Side-chain swaps in a nanobody against an AMP-binding enzyme C-terminal domain

The target was an AMP-binding enzyme C-terminal domain-containing protein from Actinomycetota.

Target sequence: MYIRGGYNVYPIEVENHLGQHELVDRVAVTGSAAPVLGEIGVAFVVPADAANPPTLEQLRAWCNERLASYKAPDALVLLDELPLTAMSKIDKRALAPAAAEAEKAWER

Starting nanobody, numbered sequentially: EVQLVESGGGLVQAGGSLGLSCSASGLDFSFYIMGWYRQAPGKQREFVARIFPSGSAVYADTVKGRFTISRDNAKNTVYLQMNSLKPEDTAVYYCSSYLVVPDDYWGQGTLVTVSS

Co-folded model of the target and the binder:
């Protein structure tokens, strides 16, 4: 869970919806500290076709069809694979440096 | 400010080879996907190649086996080695960087002309 502009956002709800998009193979969502909002949502996506990845605009529109608007990710980071723990679970802590860089890019 | 500067374009005969490079500044290069696109006169800009921070590369079908993208993170530089060039490869080639939309960055382009 992260807090965006006073709203609770649950990454699993956003991940489950984004994972249904035809252009998305795998996805992880995390909060990143940001001015004003407190946190923003960063979506880490492995595209279904690396030659034809989704855009942030496509994924935000997809979220807006079924989720409240504040739940849509603010930034999109494309990856060729998601980092895994020794237990083969998504390692969201390994994503933190890229989430921080994405927040800096989002502020610009 | 972010700047991408392409170099290496020029005139080459069909069947020949040419290497392009793109120097990046103003960003933490190691996080960015780097890419090459091209635009021939009267046509839309098209994807050529993309390289992830990991070094994994993706190519358009029209260039597979002929072009190689690579990166040197220590030099903040991405390269495009173009072999077996055809007249259809004539275009302005653009370097791109991508981490987060809408913050796509583009260079000014370098012209490649392939004569028959």
């Amino acid at each position: 869970m992260y807090i965006r502009g006073g709203y609770n956002v649950y990454p699993i709800e956003v991940e489950n919806h984004l994972g249904q998009h035809e252009l998305v193979d795998r996805v992880a969502v995390t909060g990143s500290a940001a001015p004003v909002l407190g946190e923003i949502g960063v979506a880490f996506v492995v595209p279904a076709d690396a030659a034809n990845p989704p855009t942030l605009e496509q994924l935000r529109a997809w979220c807006n069809e079924r989720l409240a608007s504040y739940k849509a990710p603010d930034a999109l980071v494309l990856l060729d694979e998601l980092p895994l723990t020794a237990m083969s679970k998504i390692d969201k802590r390994a994503l933190a440096p890229a989430a921080a860089e994405a927040e800096k890019a989002w502020e610009r | 400010e972010v700047q991408l500067v392409e170099s290496g374009g020029g005139l080459v005969q069909a069947g020949g080879s040419l290497g392009l490079s793109c120097s990046a500044s103003g960003l933490d290069f190691s996080f960015y996907i780097m890419g090459w696109y091209r635009q021939a006169p009267g046509k839309q800009r098209e994807f050529v190649a993309r390289i992830f921070p990991s070094g994994s590369a993706v190519y358009a079908d029209t260039v597979k086996g002929r072009f190689t993208i690579s990166r040197d993170n220590a030099k903040n530089t991405v390269y495009l080695q173009m072999n077996s060039l055809k007249p259809e490869d004539t275009a302005v080639y653009y370097c791109s960087s991508y981490l987060v939309v809408p913050d796509d960055y583009w260079g000014q382009g370098t012209l490649v002309t392939v004569s028959s």

All structures and binding outcomes below were predicted by computer rather than measured.

Trial 1. The starting binder, serving as the current lead, received F31L in CDR1, R50V in CDR2, and D103S and Y105K in CDR3. The model could not place the lead reliably, so the old residues had no known partners. With these swaps engineered in, the target was predicted to find the binder a looser partner. The variant's position was also uncertain, and it was dropped.

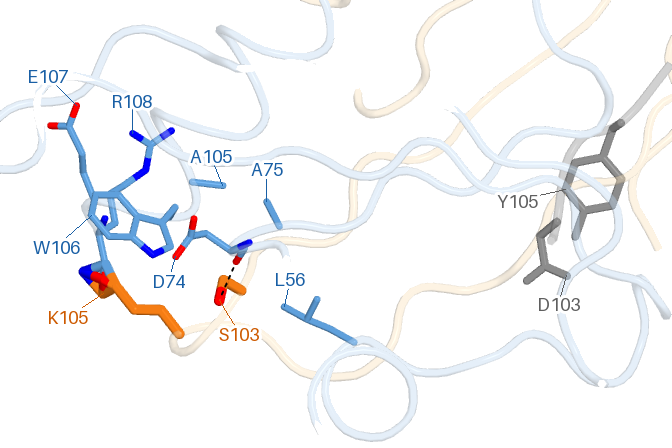
D103S and Y105K near target Ala105, Trp106 and Arg108, with the old binder overlaid on the new pose (old side chains gray, new ones orange, target residues blue). The close-ups each come from a single predicted structure, whose polar contacts are dashed; the discussion ignores those that don't recur across predictions.

Trial 2. D28G removed an acid from CDR1, while Y98D and D103W exchanged aromatic and acidic side chains in CDR3. None of the old residues had assignable contacts. The swaps were expected to weaken the complex. No dependable interface emerged to explain why.

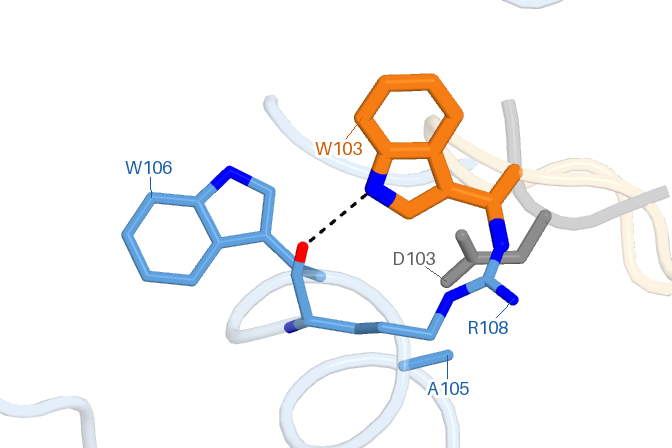
D103W with target Ala105, Trp106 and Arg108.

Trial 3. D28Y, Y32H and I33V altered CDR1, and F52L replaced a CDR2 ring, all at positions with unknown partners. For this variant, the predicted affinity declined. Its placement remained unresolved, so no single swap could be blamed.

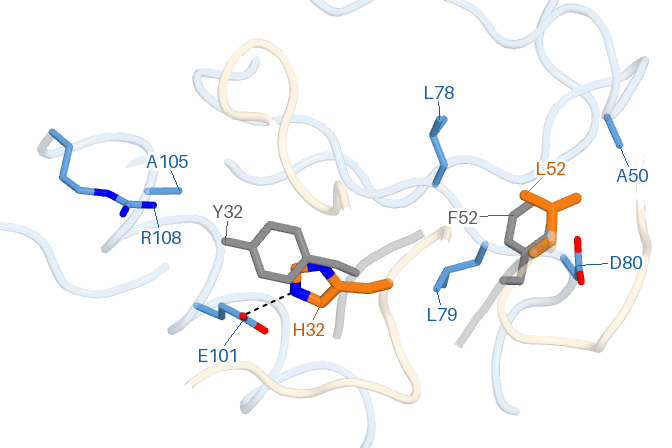
F52L and Y32H with target Leu78, Leu79, Asp80 and Glu101.

Trial 4. F31L and R50I put aliphatic side chains in place of a ring and a positive charge, neither with established contacts. The sequence containing them bound more loosely in the model. It too lacked a trustworthy pose.

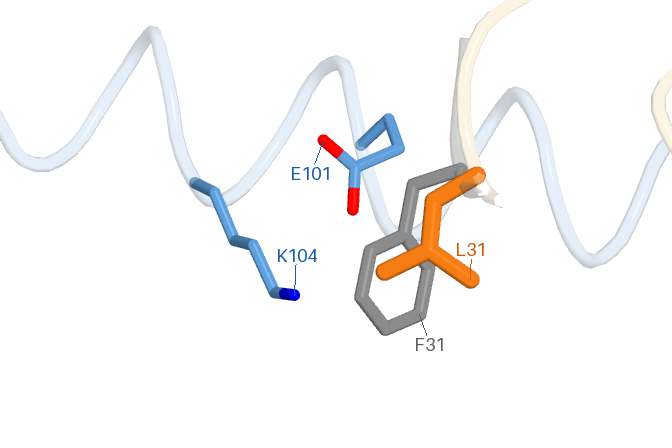
F31L near target Glu101 and Lys104, with the old binder overlaid on the new pose.

Trial 5. D28Y and F31N added a ring at one CDR1 position and removed one at another, where prior contacts were undefined. Carrying both, the binder was predicted to attach less firmly. The structure was too uncertain to suggest a cause.

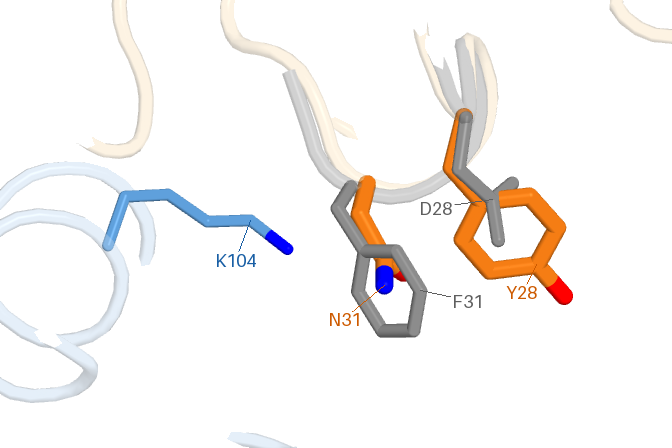
F31N and D28Y near target Lys104, with the old binder overlaid on the new pose.

Trial 6. R50W and F52L changed CDR2, whose Arg50 and Phe52 had no assigned partners. With this pair built in, the modelled partnership was looser. The larger hydrophobic surface at position 50 brought no settled binding mode.

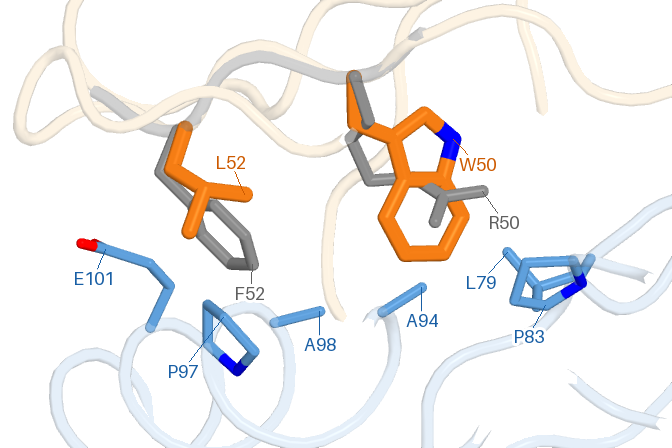
F52L and R50W near target Leu79, Pro97 and Ala98, with the old binder overlaid on the new pose.

Trial 7. R50T and D103Y removed charges from CDR2 and CDR3, again without known contacts. The pair was expected to weaken the complex, and docking stayed ambiguous. Every variant replacing the binder's Arg50 had fallen behind, although each carried other swaps.

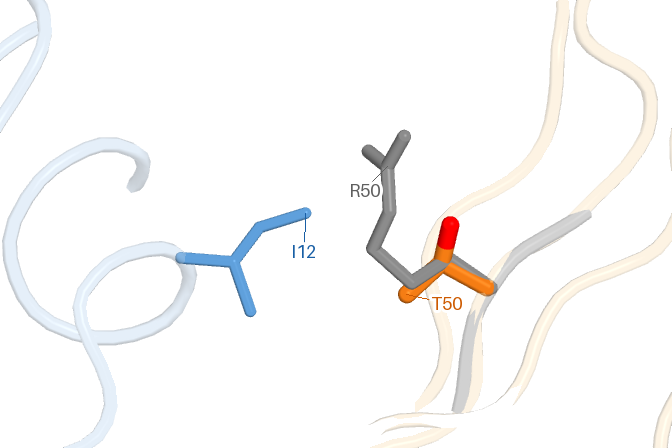
R50T near target Ile12, with the old binder overlaid on the new pose.

Trial 8. F31I in CDR1 and V100L in CDR3 reshaped hydrophobic residues whose partners were unknown. For this variant, the computed affinity declined. It offered no reliable contacts to interpret, and the starting sequence remained the current lead.

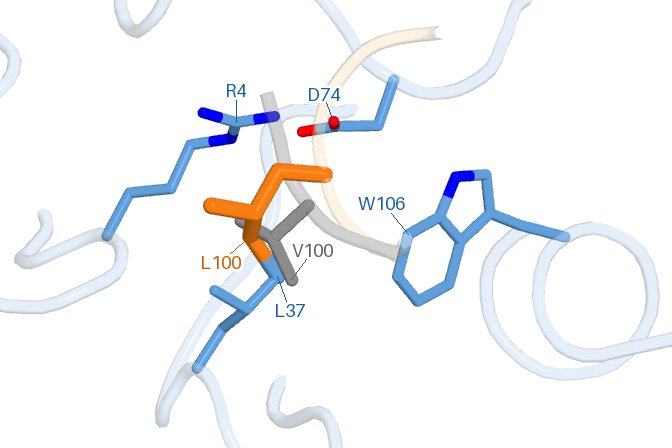
V100L near target Leu37, Asp74 and Trp106, with the old binder overlaid on the new pose.

Trial 9. D28I in CDR1, S54G in CDR2, and L99I and D103N in CDR3 replaced residues with no defined contacts. The sequence containing them was predicted to bind far more tightly and became the current lead. It adopted a well-defined pose. The binder's Ile28 rested against Glu101 of a target helix and hydrogen-bonded to it through the backbone, while the Gly54 backbone bonded to Asp80 in a target loop. The binder's Ile99 lay against target Val77, Glu101 and Ala102, bridging a strand and the helix, and Asn103 bonded to the backbone of target Ala105. Removing Asp28 may have relieved repulsion from Glu101, and glycine may have let CDR2 turn around Asp80, but no swap was isolated.

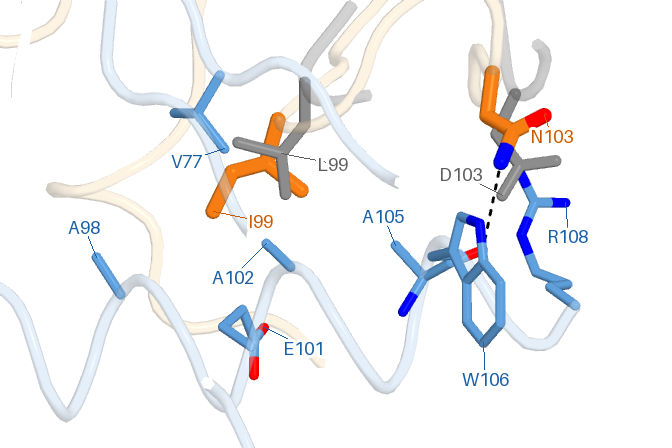
L99I and D103N with target Val77, Glu101, Ala102 and Ala105.

Trial 10. L27Y, F31Y and I99W enlarged residues facing the target helix. The binder's Leu27 had grazed target Glu101, Phe31 had covered Pro97, Ala98 and Glu101, and Ile99 had met Val77, Glu101 and Ala102. Carrying these swaps, the binder was predicted to attach far less firmly, and they were discarded. The defined pose disappeared. Tryptophan was plausibly too bulky for the space between strand and helix, though either tyrosine could have contributed.

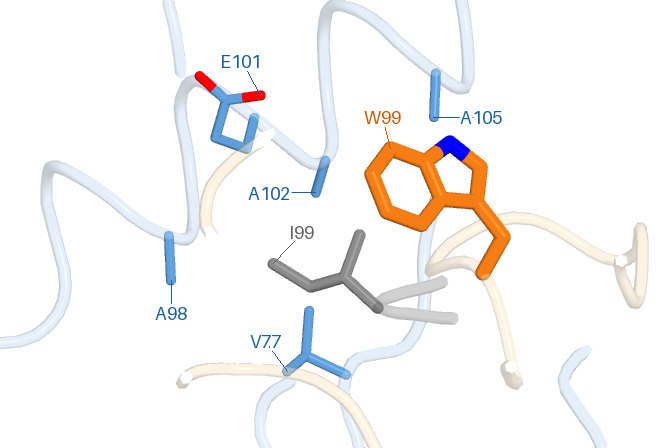
I99W with target Val77, Ala98, Glu101 and Ala102.

Trial 11. I33Q in CDR1 accompanied F52Y and S56T in CDR2. The binder's Ile33 had touched target Leu78, Phe52 had lain against Pro47, Ala50, Leu78, Leu79 and Asp80, and Ser56 had bonded to Asp80 through both backbone and side chain. With the swaps introduced, the target was predicted to find the binder a tighter partner, and all were carried forward. Tyr52 kept the ring contacts and added a hydrogen bond to the backbone of target Ala50, which the binder's Arg50 now also bonded. Thr56 preserved the Asp80 bonds, while Gln33 only brushed Leu78. The binder's Tyr98 gained contact with Leu78, but Val101 lost its hold on target Leu76 and Leu78. The new bonds to the Ala50 loop may have outweighed that loss.

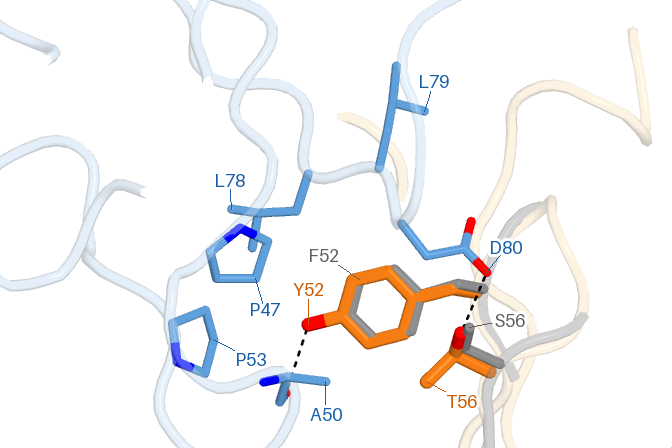
F52Y and S56T with target Pro47, Ala50, Leu78, Leu79 and Asp80.

Trial 12. I28N was combined with the reversions Y52F, T56S and I99L. In the current lead, Ile28 had engaged target Glu101, Tyr52 had bonded to Ala50 and covered the neighbouring patch, Thr56 had held Asp80, and Ile99 had touched Val77 and Glu101. The set was expected to weaken the complex and was not kept. Phe52 retained its packing but lost the Ala50 bond, and Asn28 bonded to Glu101 through its side chain instead of its backbone. Ser56 kept the Asp80 bonds, and Leu99 even added contact with Ala102. The missing tyrosine hydroxyl was a plausible but unisolated cause.

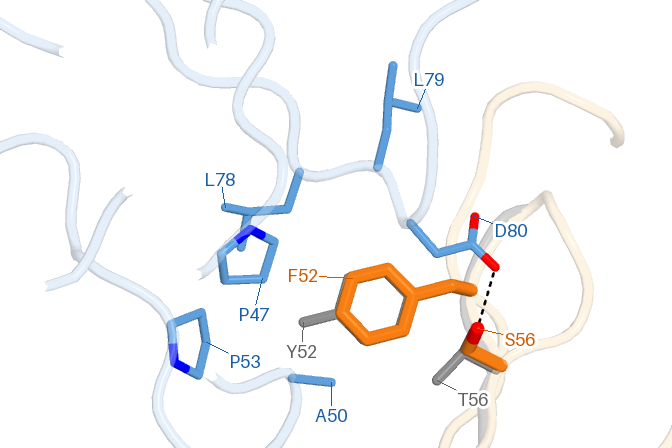
Y52F and T56S with target Pro47, Ala50, Leu78 and Asp80.

Trial 13. F31L, Y52I and I99D altered each CDR. The binder's Phe31 had covered target Pro97 and Ala98, Tyr52 had spanned Pro47, Ala50 and Leu78 to Asp80, and Ile99 had met Val77 and Glu101. For this variant, the predicted affinity fell sharply, and the current lead stood. The binder could no longer be placed reliably. Losing the rings probably reduced packing, while Asp99 would have put a negative charge beside nonpolar Val77 and acidic Glu101.

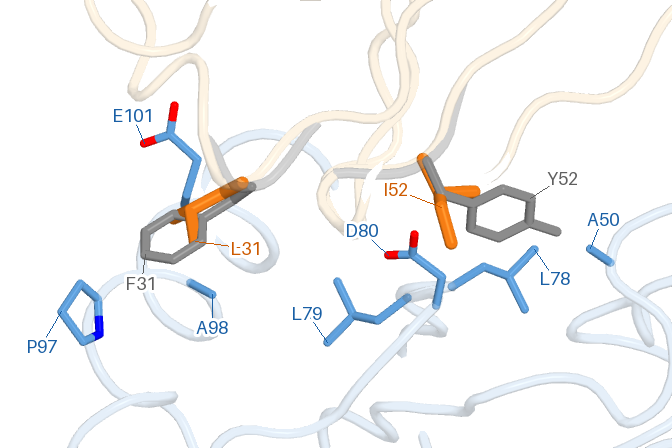
Y52I and F31L near target Ala50, Leu78, Pro97 and Ala98, with the variant overlaid on the earlier pose.

Trial 14. P102D and D104E changed CDR3 residues that had made no persistent contact with the target. The sequence containing them bound more tightly in the model and became the current lead. Neither new residue made lasting contact either. However, the binder's Val101 regained its packing and backbone-to-backbone hydrogen bond with target Leu76, and Gln33 bonded to the backbone of target Leu78, while Tyr98 drew back from Leu78. The effect was probably indirect: removing the rigid proline may have let CDR3 align with the target strand, although D104E could also have mattered.

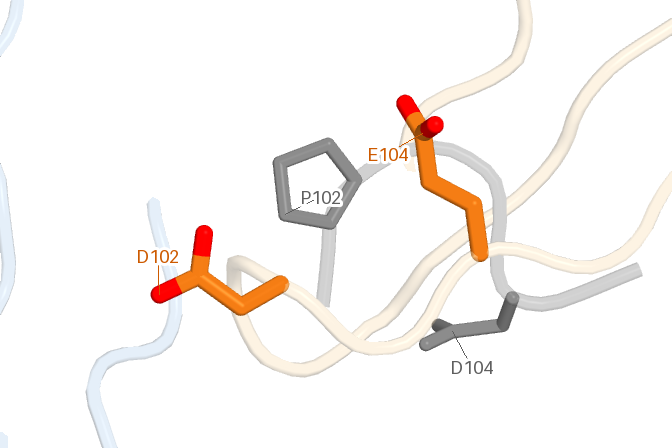
D104E and P102D, with no target residue close enough to be drawn.

Trial 15. F31Y added a hydroxyl to the CDR1 ring resting on target Pro97 and Ala98, and Y98Q replaced a CDR3 ring that skimmed Leu78. Carrying both, the binder was predicted to attach with about equal firmness, and the current lead was retained. Tyr31 additionally reached target Glu101, whereas Gln98 had no lasting partner. The binder's Gln33 lost its bond to Leu78, and Val100 lost contact with target Ala105. Gains and losses may have cancelled. The tolerance of Tyr31 here suggested that L27Y or I99W had been the greater problem in trial 10.

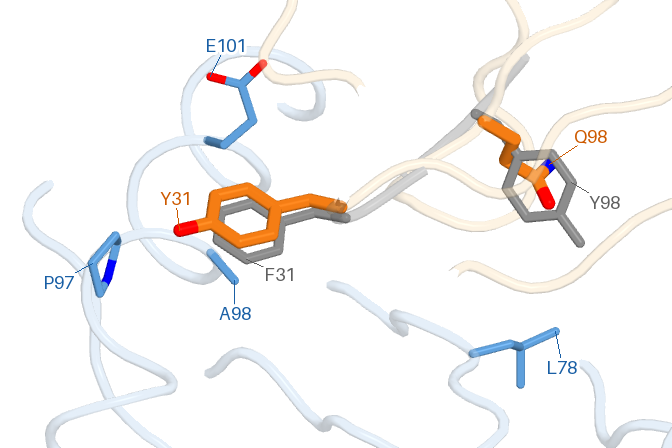
F31Y and Y98Q with target Leu78, Pro97, Ala98 and Glu101.

Trial 16. L27D, G54P, Y98S and I99K were made together. The binder's Leu27 and Tyr98 had lightly touched target Glu101 and Leu78, respectively, Gly54 had bonded to Asp80, and Ile99 had met Val77, Glu101 and Ala102. With these swaps, the target was predicted to find the binder a much looser partner, and the variant was dropped. No reliable pose survived. Proline lacks the backbone NH that probably served Asp80, and lysine may have been ill suited to the largely nonpolar site at position 99, despite the nearby glutamate.

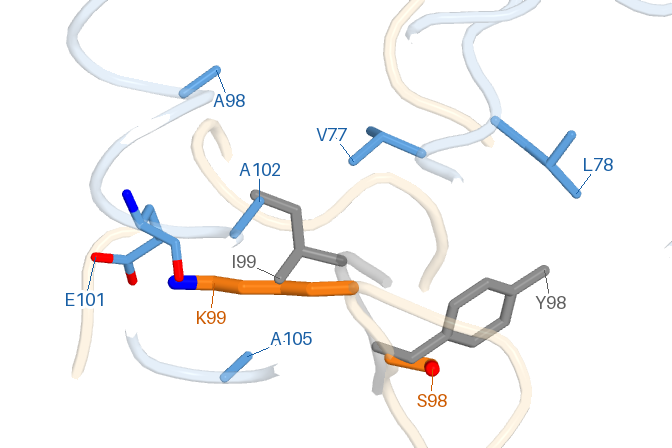
I99K and Y98S near target Val77, Leu78, Glu101 and Ala102, with the variant overlaid on the earlier pose.

Trial 17. I28Q and F31W changed CDR1, and Y52S and G54S changed CDR2. The binder's Ile28 had engaged target Glu101, Phe31 had covered Pro97 and Ala98, Tyr52 had spanned Pro47, Ala50 and Leu78 to Asp80, and Gly54 had bonded to Asp80. The swaps were expected to weaken the complex greatly and were discarded. The pose again became uncertain. Ser52 could hardly have covered the tyrosine's patch, and Ser54 may have hindered the turn at Asp80, but the effects could not be separated.

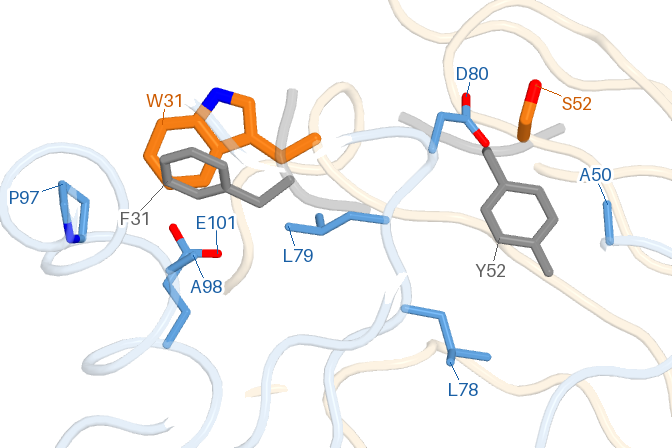
Y52S and F31W with target Ala50, Leu78, Asp80, Pro97 and Ala98.

The best design overall came from trial 14 and carried D28I, I33Q, F52Y, S54G, S56T, L99I, P102D, D103N and D104E. It had a confidently modelled interface and was predicted to bind far more tightly than the start.

Final sequence: EVQLVESGGGLVQAGGSLGLSCSASGLIFSFYQMGWYRQAPGKQREFVARIYPGGTAVYADTVKGRFTISRDNAKNTVYLQMNSLKPEDTAVYYCSSYIVVDNEYWGQGTLVTVSS

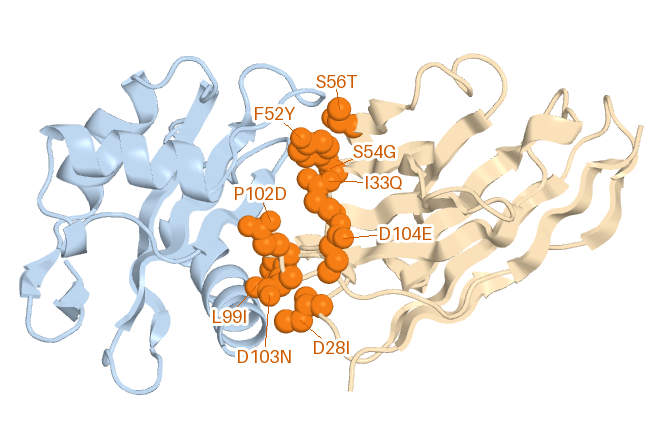
The final complex, with the target pale blue, the binder pale orange and side chains differing from the start as orange spheres.

The predictions favored a binder that spanned the target's Ala75 to Leu79 strand, the adjacent loops and the helix from Pro97 to Ala105. In CDR2, they favored an aromatic residue at position 52, preferably tyrosine, to cover Pro47 and Leu78 and join the binder's Arg50 in bonding to the target's Ala50 backbone. The binder's Gly54, Gly55 and a small hydroxyl residue at 56 supplied hydrogen bonds to target Asp80, flanked by nonpolar contacts from Pro53 and Val58.

In CDR1, the favored arrangement placed Ile28 and Tyr32 against target Glu101, phenylalanine or tyrosine at 31 over Pro97 and Ala98, and Gln33 at the Leu78 backbone. In CDR3, it used branched aliphatic residues: Ile99 and Val100 between strand and helix, and Val101 paired with target Leu76, possibly helped by the absence of proline at binder position 102.

The predictions disfavored designs with a charge or tryptophan at binder position 99, no ring at 52, or a residue other than glycine at 54, and hinted against an acid at 28 facing target Glu101. Because every trial combined swaps, these preferences remained inferences.